# Shaping a minibinder against a DUF192 protein

The target is a DUF192 domain-containing protein from Luteibacter sp. 329MFSha, and the binder is a helical design of 94 residues.

Target sequence: MLTRVLSVAFFLAPLAATAATPPSVTLHGARFSTEFAVSDAQRERGLMFRTELKPDQSMLFIFPDSQPRAFWMKNTLIPLDILYFDGARKLVAMQLNAQPCKADPCAIYPSDGRDAAYVLEVAAGAAGRLGLKLGETLAIEGAAPSAR

Starting design: MKEEVIKFLKENKEKILEIFMKDLSEGGEEALKKILEDLVKLLSEKFSEEDAKKIAEALIEEISENLSKDPGPVNVAEKLKEAFEEFIEELKKQ

Co-folded model of the target and the binder:
Amino acid sequence: MLTRVLSVAFFLAPLAATAATPPSVTLHGARFSTEFAVSDAQRERGLMFRTELKPDQSMLFIFPDSQPRAFWMKNTLIPLDILYFDGARKLVAMQLNAQPCKADPCAIYPSDGRDAAYVLEVAAGAAGRLGLKLGETLAIEGAAPSAR
Amino acid sequence: MKEEVIKFLKENKEKILEIFMKDLSEGGEEALKKILEDLVKLLSEKFSEEDAKKIAEALIEEISENLSKDPGPVNVAEKLKEAFEEFIEELKKQ
């Protein structure tokens, strides 16, 4: 009495590695990879001393509150567009083509009296390339950390 | 005179902070020159030109010193408010 044991090979289809989406933001249909600045120390550092920011790269500053802000380009070596978003992630102000600071006091780049809770820094020229207008929505992908 | 200075500065706090926010957009030595000119013009509504200049120079020095301590750009508007209030408190102590 020969009992044939049927070996059922379970083909576990390789889980296609659905890589977690790298942190990114989307604005006017364009995607930018992003670094988050969420602590006082991270926001203070910002993009200081960076020698390159590619056209599809960004830094997103996340603040614990929404208030008028002003950034400067102290120790920042590359020109930037500075984009201000309110607590609803709507674009409320833009400071375009901000230049590296050459002498103290550094020029400031304000949110024009508008309350901002998010600030996106991108390479200078990105806002013009996209034709950004006030009121556009910032979409954040990946785990958006809480500000501290 | 001190009490008059403190009163005038407090009554014109918003205008003074707006002068700094506007003129700091220039950056560098040009920003400081414009701030001084605009502050003297405002202070001359109440004080002699000589006194207005002394008050403006003291205020610029205090605010510039506070801003220079911060290595990063975050909350410059808040830092200006804090430096202004510190200047007022220092005047009260004298």

The binder sits on two neighboring patches. At one, its M21, L24 and L32 gather around target P105 and I108, with backbone hydrogen bonds from binder L24 and G28. At the other, the binder loop at positions 70 to 75 crosses target R43, E44, F71 and W72. Binder V76 links the patches, touching target A70, W72 and I108.

All structures and changes in binding here come from computation, not experiment. Each trial makes substitutions in the baseline, the best binder so far.

## Trial 1

Problem: What follows from G to N at position 28 and E to I at position 78? Binder G28 shares a backbone hydrogen bond with target P105, while E78 grazes target Q67.

Solution: Predicted binding is much weaker, and the binder cannot be placed reliably. The loop may need glycine's flexibility, though either substitution could be responsible.

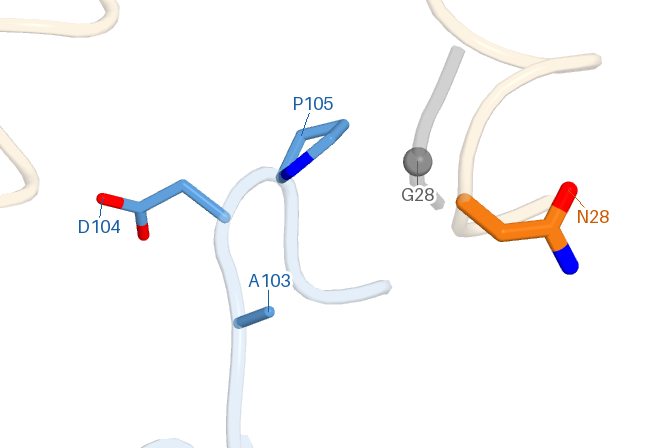
G to N at position 28 near target D104 and P105, with the old side chain gray, the new one orange and target residues blue. Throughout, dashed lines are the polar contacts of just the one model drawn; the text goes by what most predictions agree on, which may be fewer bonds.

## Trial 2

Problem: How do G to Q at position 28 and N to L at position 75 fare? The glycine bonds to target P105, the asparagine to target R69.

Solution: The pair greatly weakens predicted binding and leaves the pose uncertain. Leucine's side chain cannot hydrogen-bond, which may compound the loss of glycine.

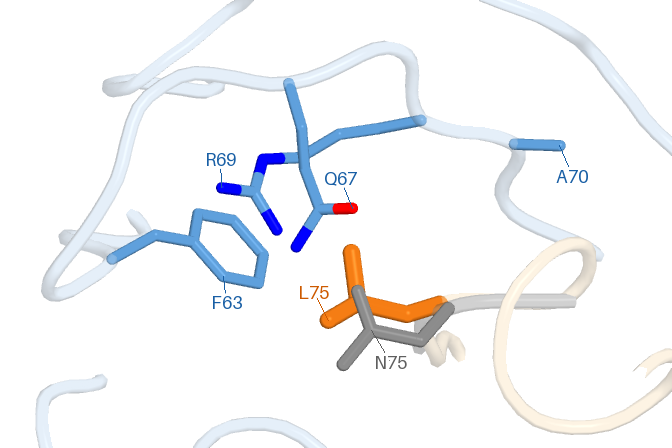
N to L at position 75, with target F63, Q67, R69 and A70.

## Trial 3

Problem: What about G to A at position 28 and D to E at position 51? Binder G28 bonds to target P105, while D51, in helix 3, has no lasting target contact.

Solution: Predicted binding is weaker, again without a dependable pose. Both substitutions are modest, suggesting that even a methyl group may be unwelcome at position 28.

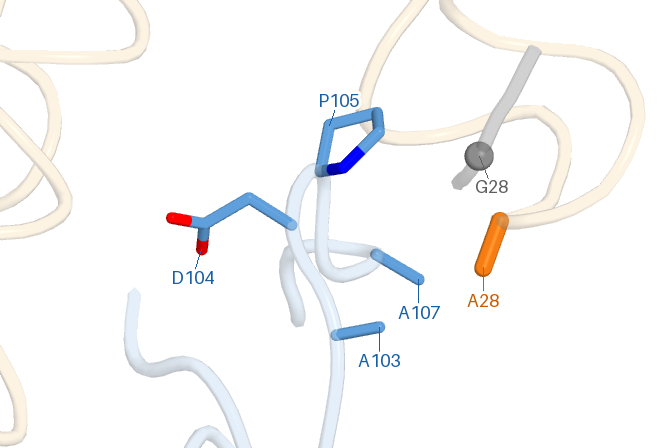
G to A at position 28, with target D104, P105 and A107.

## Trial 4

Problem: What happens with S to I at position 68 and P to Y at position 71? The serine brushes target K74, and the proline rests against target E44.

Solution: Binding is predicted to weaken. No trustworthy pose emerges, so crowding by the larger side chains is only a guess.

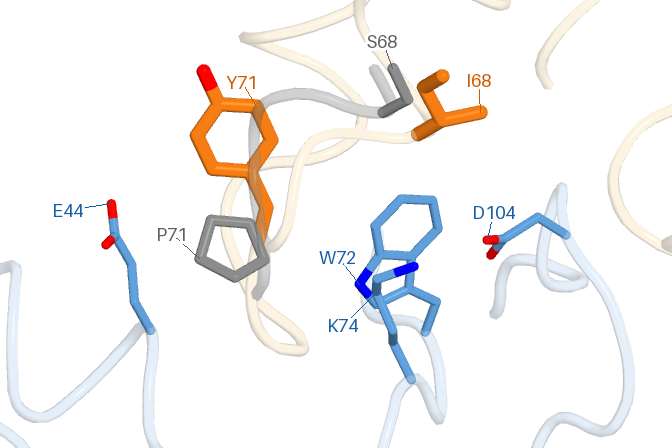
P to Y at position 71 and S to I at position 68, with target E44, W72, K74 and D104.

## Trial 5

Problem: What comes of L to K at position 32 and P to R at position 73? The leucine lies against target P105, the proline against target F71 and W72.

Solution: Predicted binding is much stronger, and both substitutions enter the baseline. Binder K32 still touches target P105. Binder R73 forms a salt bridge with target E121, hydrogen-bonds to target T76 and the backbones of E44 and W72, and leans on target M48. Next door, binder V74 gains a hydrogen bond to target E44 and contact with F61.

Arginine probably contributes most, since its long side chain brings a positive charge and hydrogen-bond donors to an acidic site, but it is not tested alone.

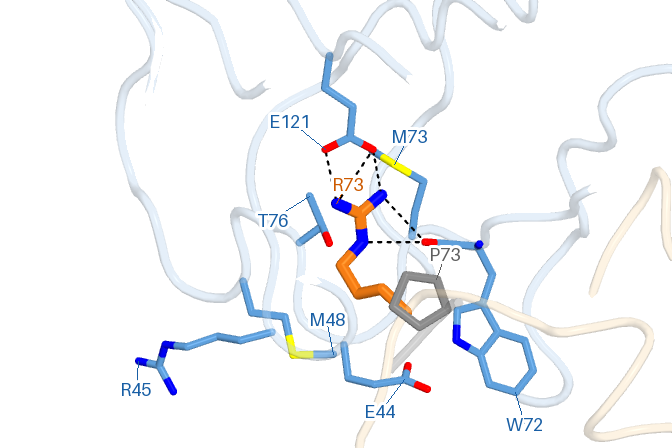
P to R at position 73, with target E44, M48, W72, T76 and E121.

## Trial 6

Problem: How does the baseline respond to R to T at position 73 and K to Q at position 79? The old residues form salt bridges with target E121 and E44, respectively.

Solution: Predicted binding weakens sharply, with no reliable placement. Removing positive charges that face acidic residues is the likely cause.

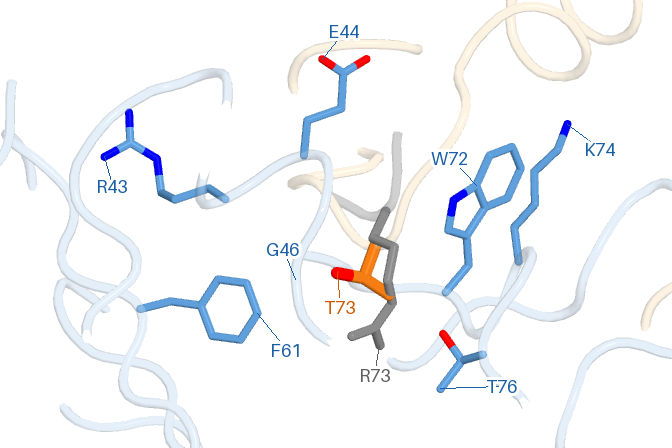
R to T at position 73, with target E44, W72 and T76.

## Trial 7

Problem: What do S to E at position 68 and R to W at position 73 do? Binder S68 now bonds to target K74 and touches D104, while binder R73 reaches target E121.

Solution: The result is much weaker predicted binding and an unresolved pose. Tryptophan cannot replace the salt bridge, and glutamate may repel target D104.

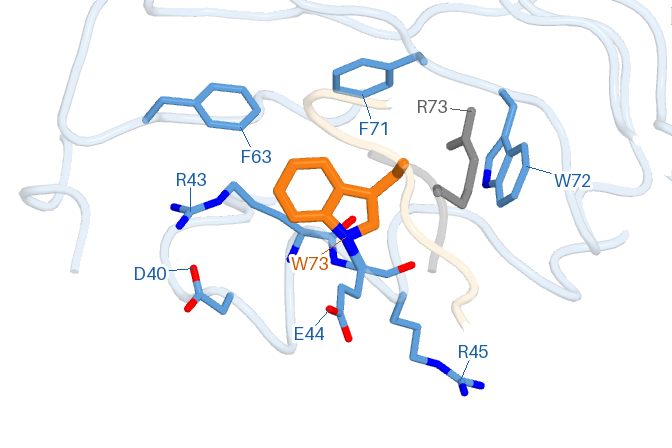
R to W at position 73, with target R43, E44, F71 and W72.

## Trial 8

Problem: Where do S to Q at position 64 and P to L at position 71 lead? The serine skims target P105, and the proline lightly meets target E44, M48 and K74.

Solution: Predicted binding is weaker. Both new residues make only glancing contacts, and binder S68 loses its contact with target D104. The loop may miss proline's stiffness, but the contacts explain little.

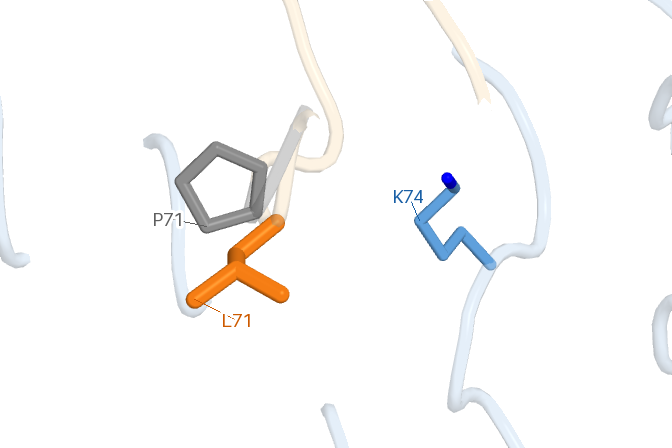
P to L at position 71, with target K74.

## Trial 9

Problem: What follows from A to L at position 58 and P to E at position 71? The alanine has no steady partner on the target, and the proline grazes target E44, M48 and K74.

Solution: Predicted binding is stronger, and both substitutions carry forward. Contacts at these positions stay the same, while binder D70 settles against target W72 and binder S68 loses its bond to target K74.

No clear cause stands out. Glutamate may benefit from the charge of target K74, despite nearby E44, or leucine may steady the binder's third helix.

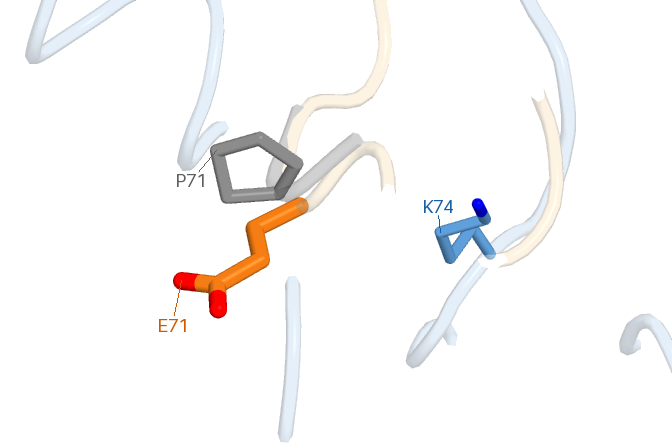
P to E at position 71, with target K74.

## Trial 10

Problem: How do L to P at position 24 and E to I at position 71 fare? Binder L24 covers target P105 and I108, bonding to the latter's backbone. Binder E71 skims target E44, M48 and K74.

Solution: Binding is predicted to be far weaker. Binder P24 touches target A107, I108 and Y109, but the backbone bond disappears, as does one between binder N75 and target A70. Proline lacks an amide hydrogen and may distort helix 1, making it the likelier cause.

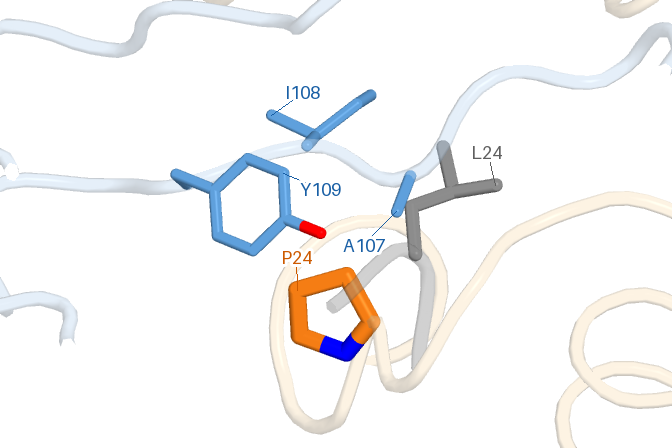
L to P at position 24, with the old binder overlaid on the new pose beside target A107, I108 and Y109.

## Trial 11

Problem: What about V to P at position 74 and A to Q at position 77? The valine contacts target R43, E44, F61 and F71, with a backbone hydrogen bond to E44. The alanine brushes target A70.

Solution: Predicted binding is much weaker. Binder Q77 gains contact with target R69 and a bond to A70, but binder P74 and R73 each lose a bond to target E44. Proline plausibly disrupts the loop's backbone bonding.

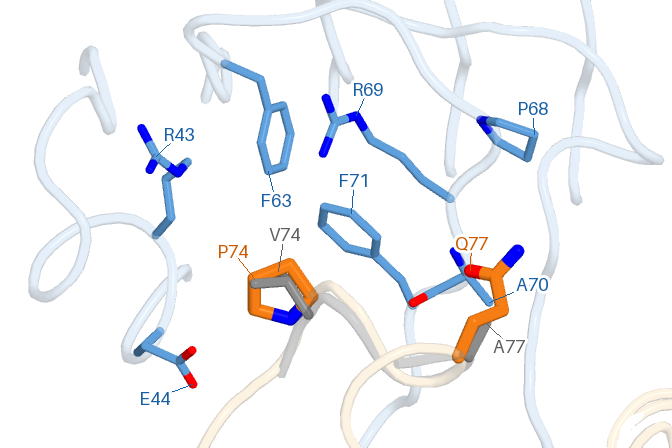
V to P at position 74 and A to Q at position 77, with target E44, R69, A70 and F71.

## Trial 12

Problem: What happens with M to L at position 21 and E to L at position 78? The methionine rests on target I108, and the glutamate just reaches target Q67.

Solution: This pair weakens predicted binding. Binder L21 still meets target I108, while binder L78 has no lasting contact. Branched leucine may fit less well than flexible methionine, though the contacts leave this open.

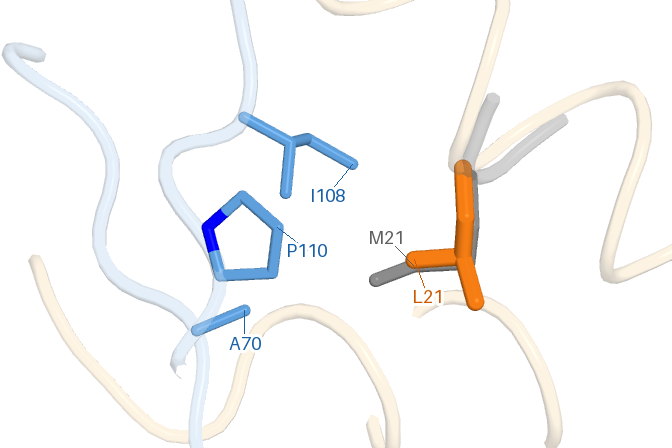
M to L at position 21, with target A70, I108 and P110.

## Trial 13

Problem: What comes of S to I at position 64 and S to Y at position 68? The first serine grazes target P105, and the second sits against target D104.

Solution: Predicted binding is weaker. Both new residues press on target P105, and the tyrosine adds contacts including target W72 and C106. However, binder L67 loses its bond to target K74, and binder D70 leaves target W72. The added bulk may displace more useful interactions.

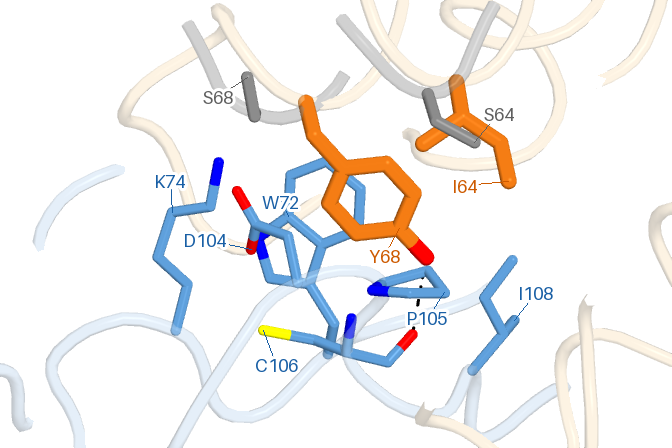
S to Y at position 68 and S to I at position 64, with target W72, D104, P105 and C106.

## Trial 14

Problem: Where do G to T at position 28 and R to M at position 73 lead? The glycine bonds to target P105, the arginine to target E44, W72, T76 and E121.

Solution: Predicted binding becomes far weaker, and the pose is uncertain. Both patches probably suffer, one losing flexibility and the other a charge pair.

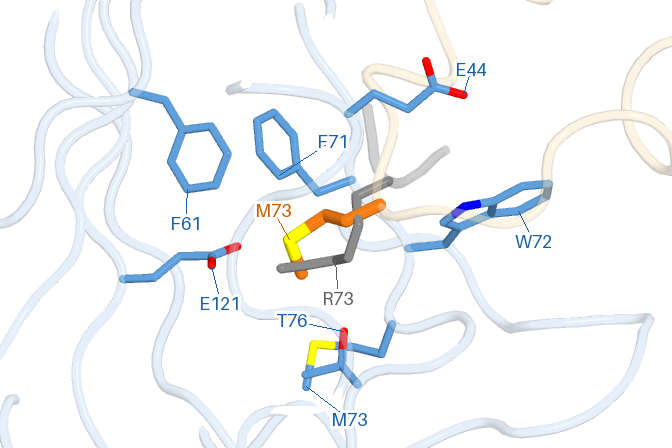
R to M at position 73, with target E44, W72, T76 and E121.

## Trial 15

Problem: What do R to M at position 73 and N to I at position 75 do? The arginine engages target T76 and E121, while the asparagine shares a backbone bond with target A70.

Solution: They make predicted binding much weaker. Binder M73 keeps backbone bonds to target E44 and W72 and touches L47, M48 and E121, but has no salt bridge or bond to T76. Binder I75 trades its bond for contact with target F63. Nonpolar contact seems a poor replacement for these polar links.

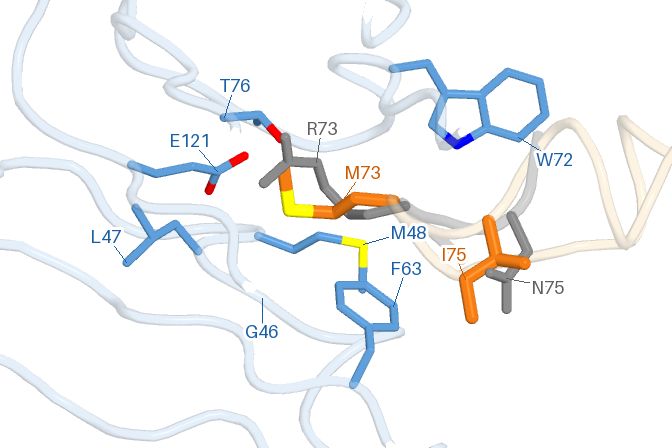
R to M at position 73 and N to I at position 75, with target M48, F63, T76 and E121.

## Trial 16

Problem: How do M to F at position 21 and V to H at position 76 fare? Both old residues touch target I108, and the valine also nestles against target A70, F71 and W72.

Solution: Predicted binding is much weaker. Binder F21 keeps its contact, while binder H76 hydrogen-bonds to target W72 but loses I108. Histidine may be too large or polar here, though phenylalanine could also contribute.

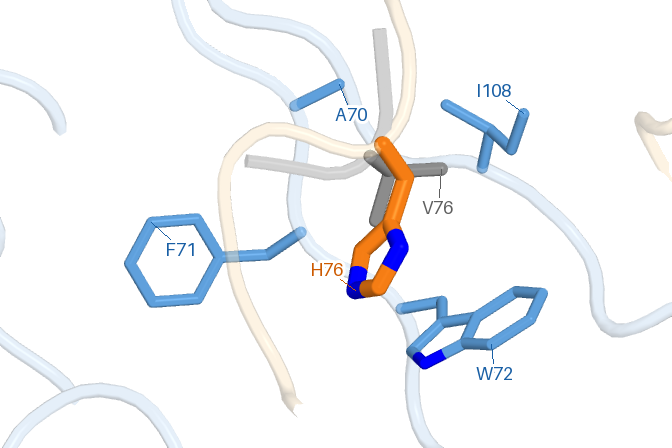
V to H at position 76, with target A70, F71, W72 and I108.

## What this target wants

The best design comes from trial 9, with much stronger predicted binding than the start and a confidently modelled interface. It carries L to K at position 32, A to L at position 58, P to E at position 71 and P to R at position 73.

Final design: MKEEVIKFLKENKEKILEIFMKDLSEGGEEAKKKILEDLVKLLSEKFSEEDAKKIAELLIEEISENLSKDEGRVNVAEKLKEAFEEFIEELKKQ

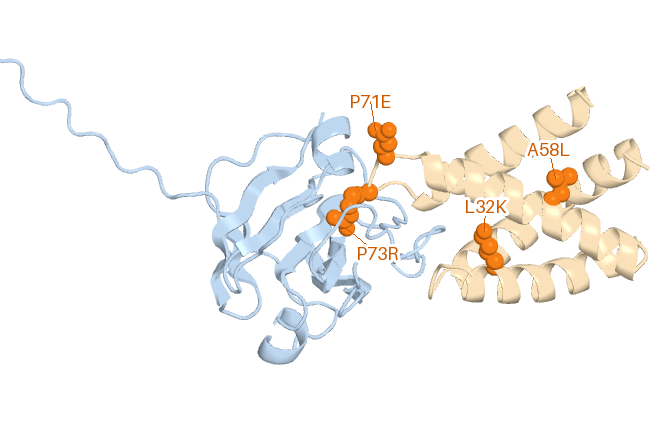
The final complex, with the target pale blue, the binder pale orange and side chains that differ from the start as orange spheres.

The predictions favor arginine at binder position 73, reaching target E121 and T76 from a loop whose backbone bonds to target E44, A70 and W72. Compact valines at binder positions 74 and 76 suit the nearby aromatic surface, with asparagine between them and binder K79 pairing with target E44. At the other patch, they favor binder M21 and L24 against target I108, and glycine at position 28 beside target P105. A small serine at 68 and glutamate at 71 are more tentative preferences.

Because substitutions come in pairs, each positional rule is an inference. The predictions argue against removing the charge at 73, replacing glycine at 28, putting proline at 24 or 74, and adding bulk at 64, 68 or 76, even when it brings new contacts.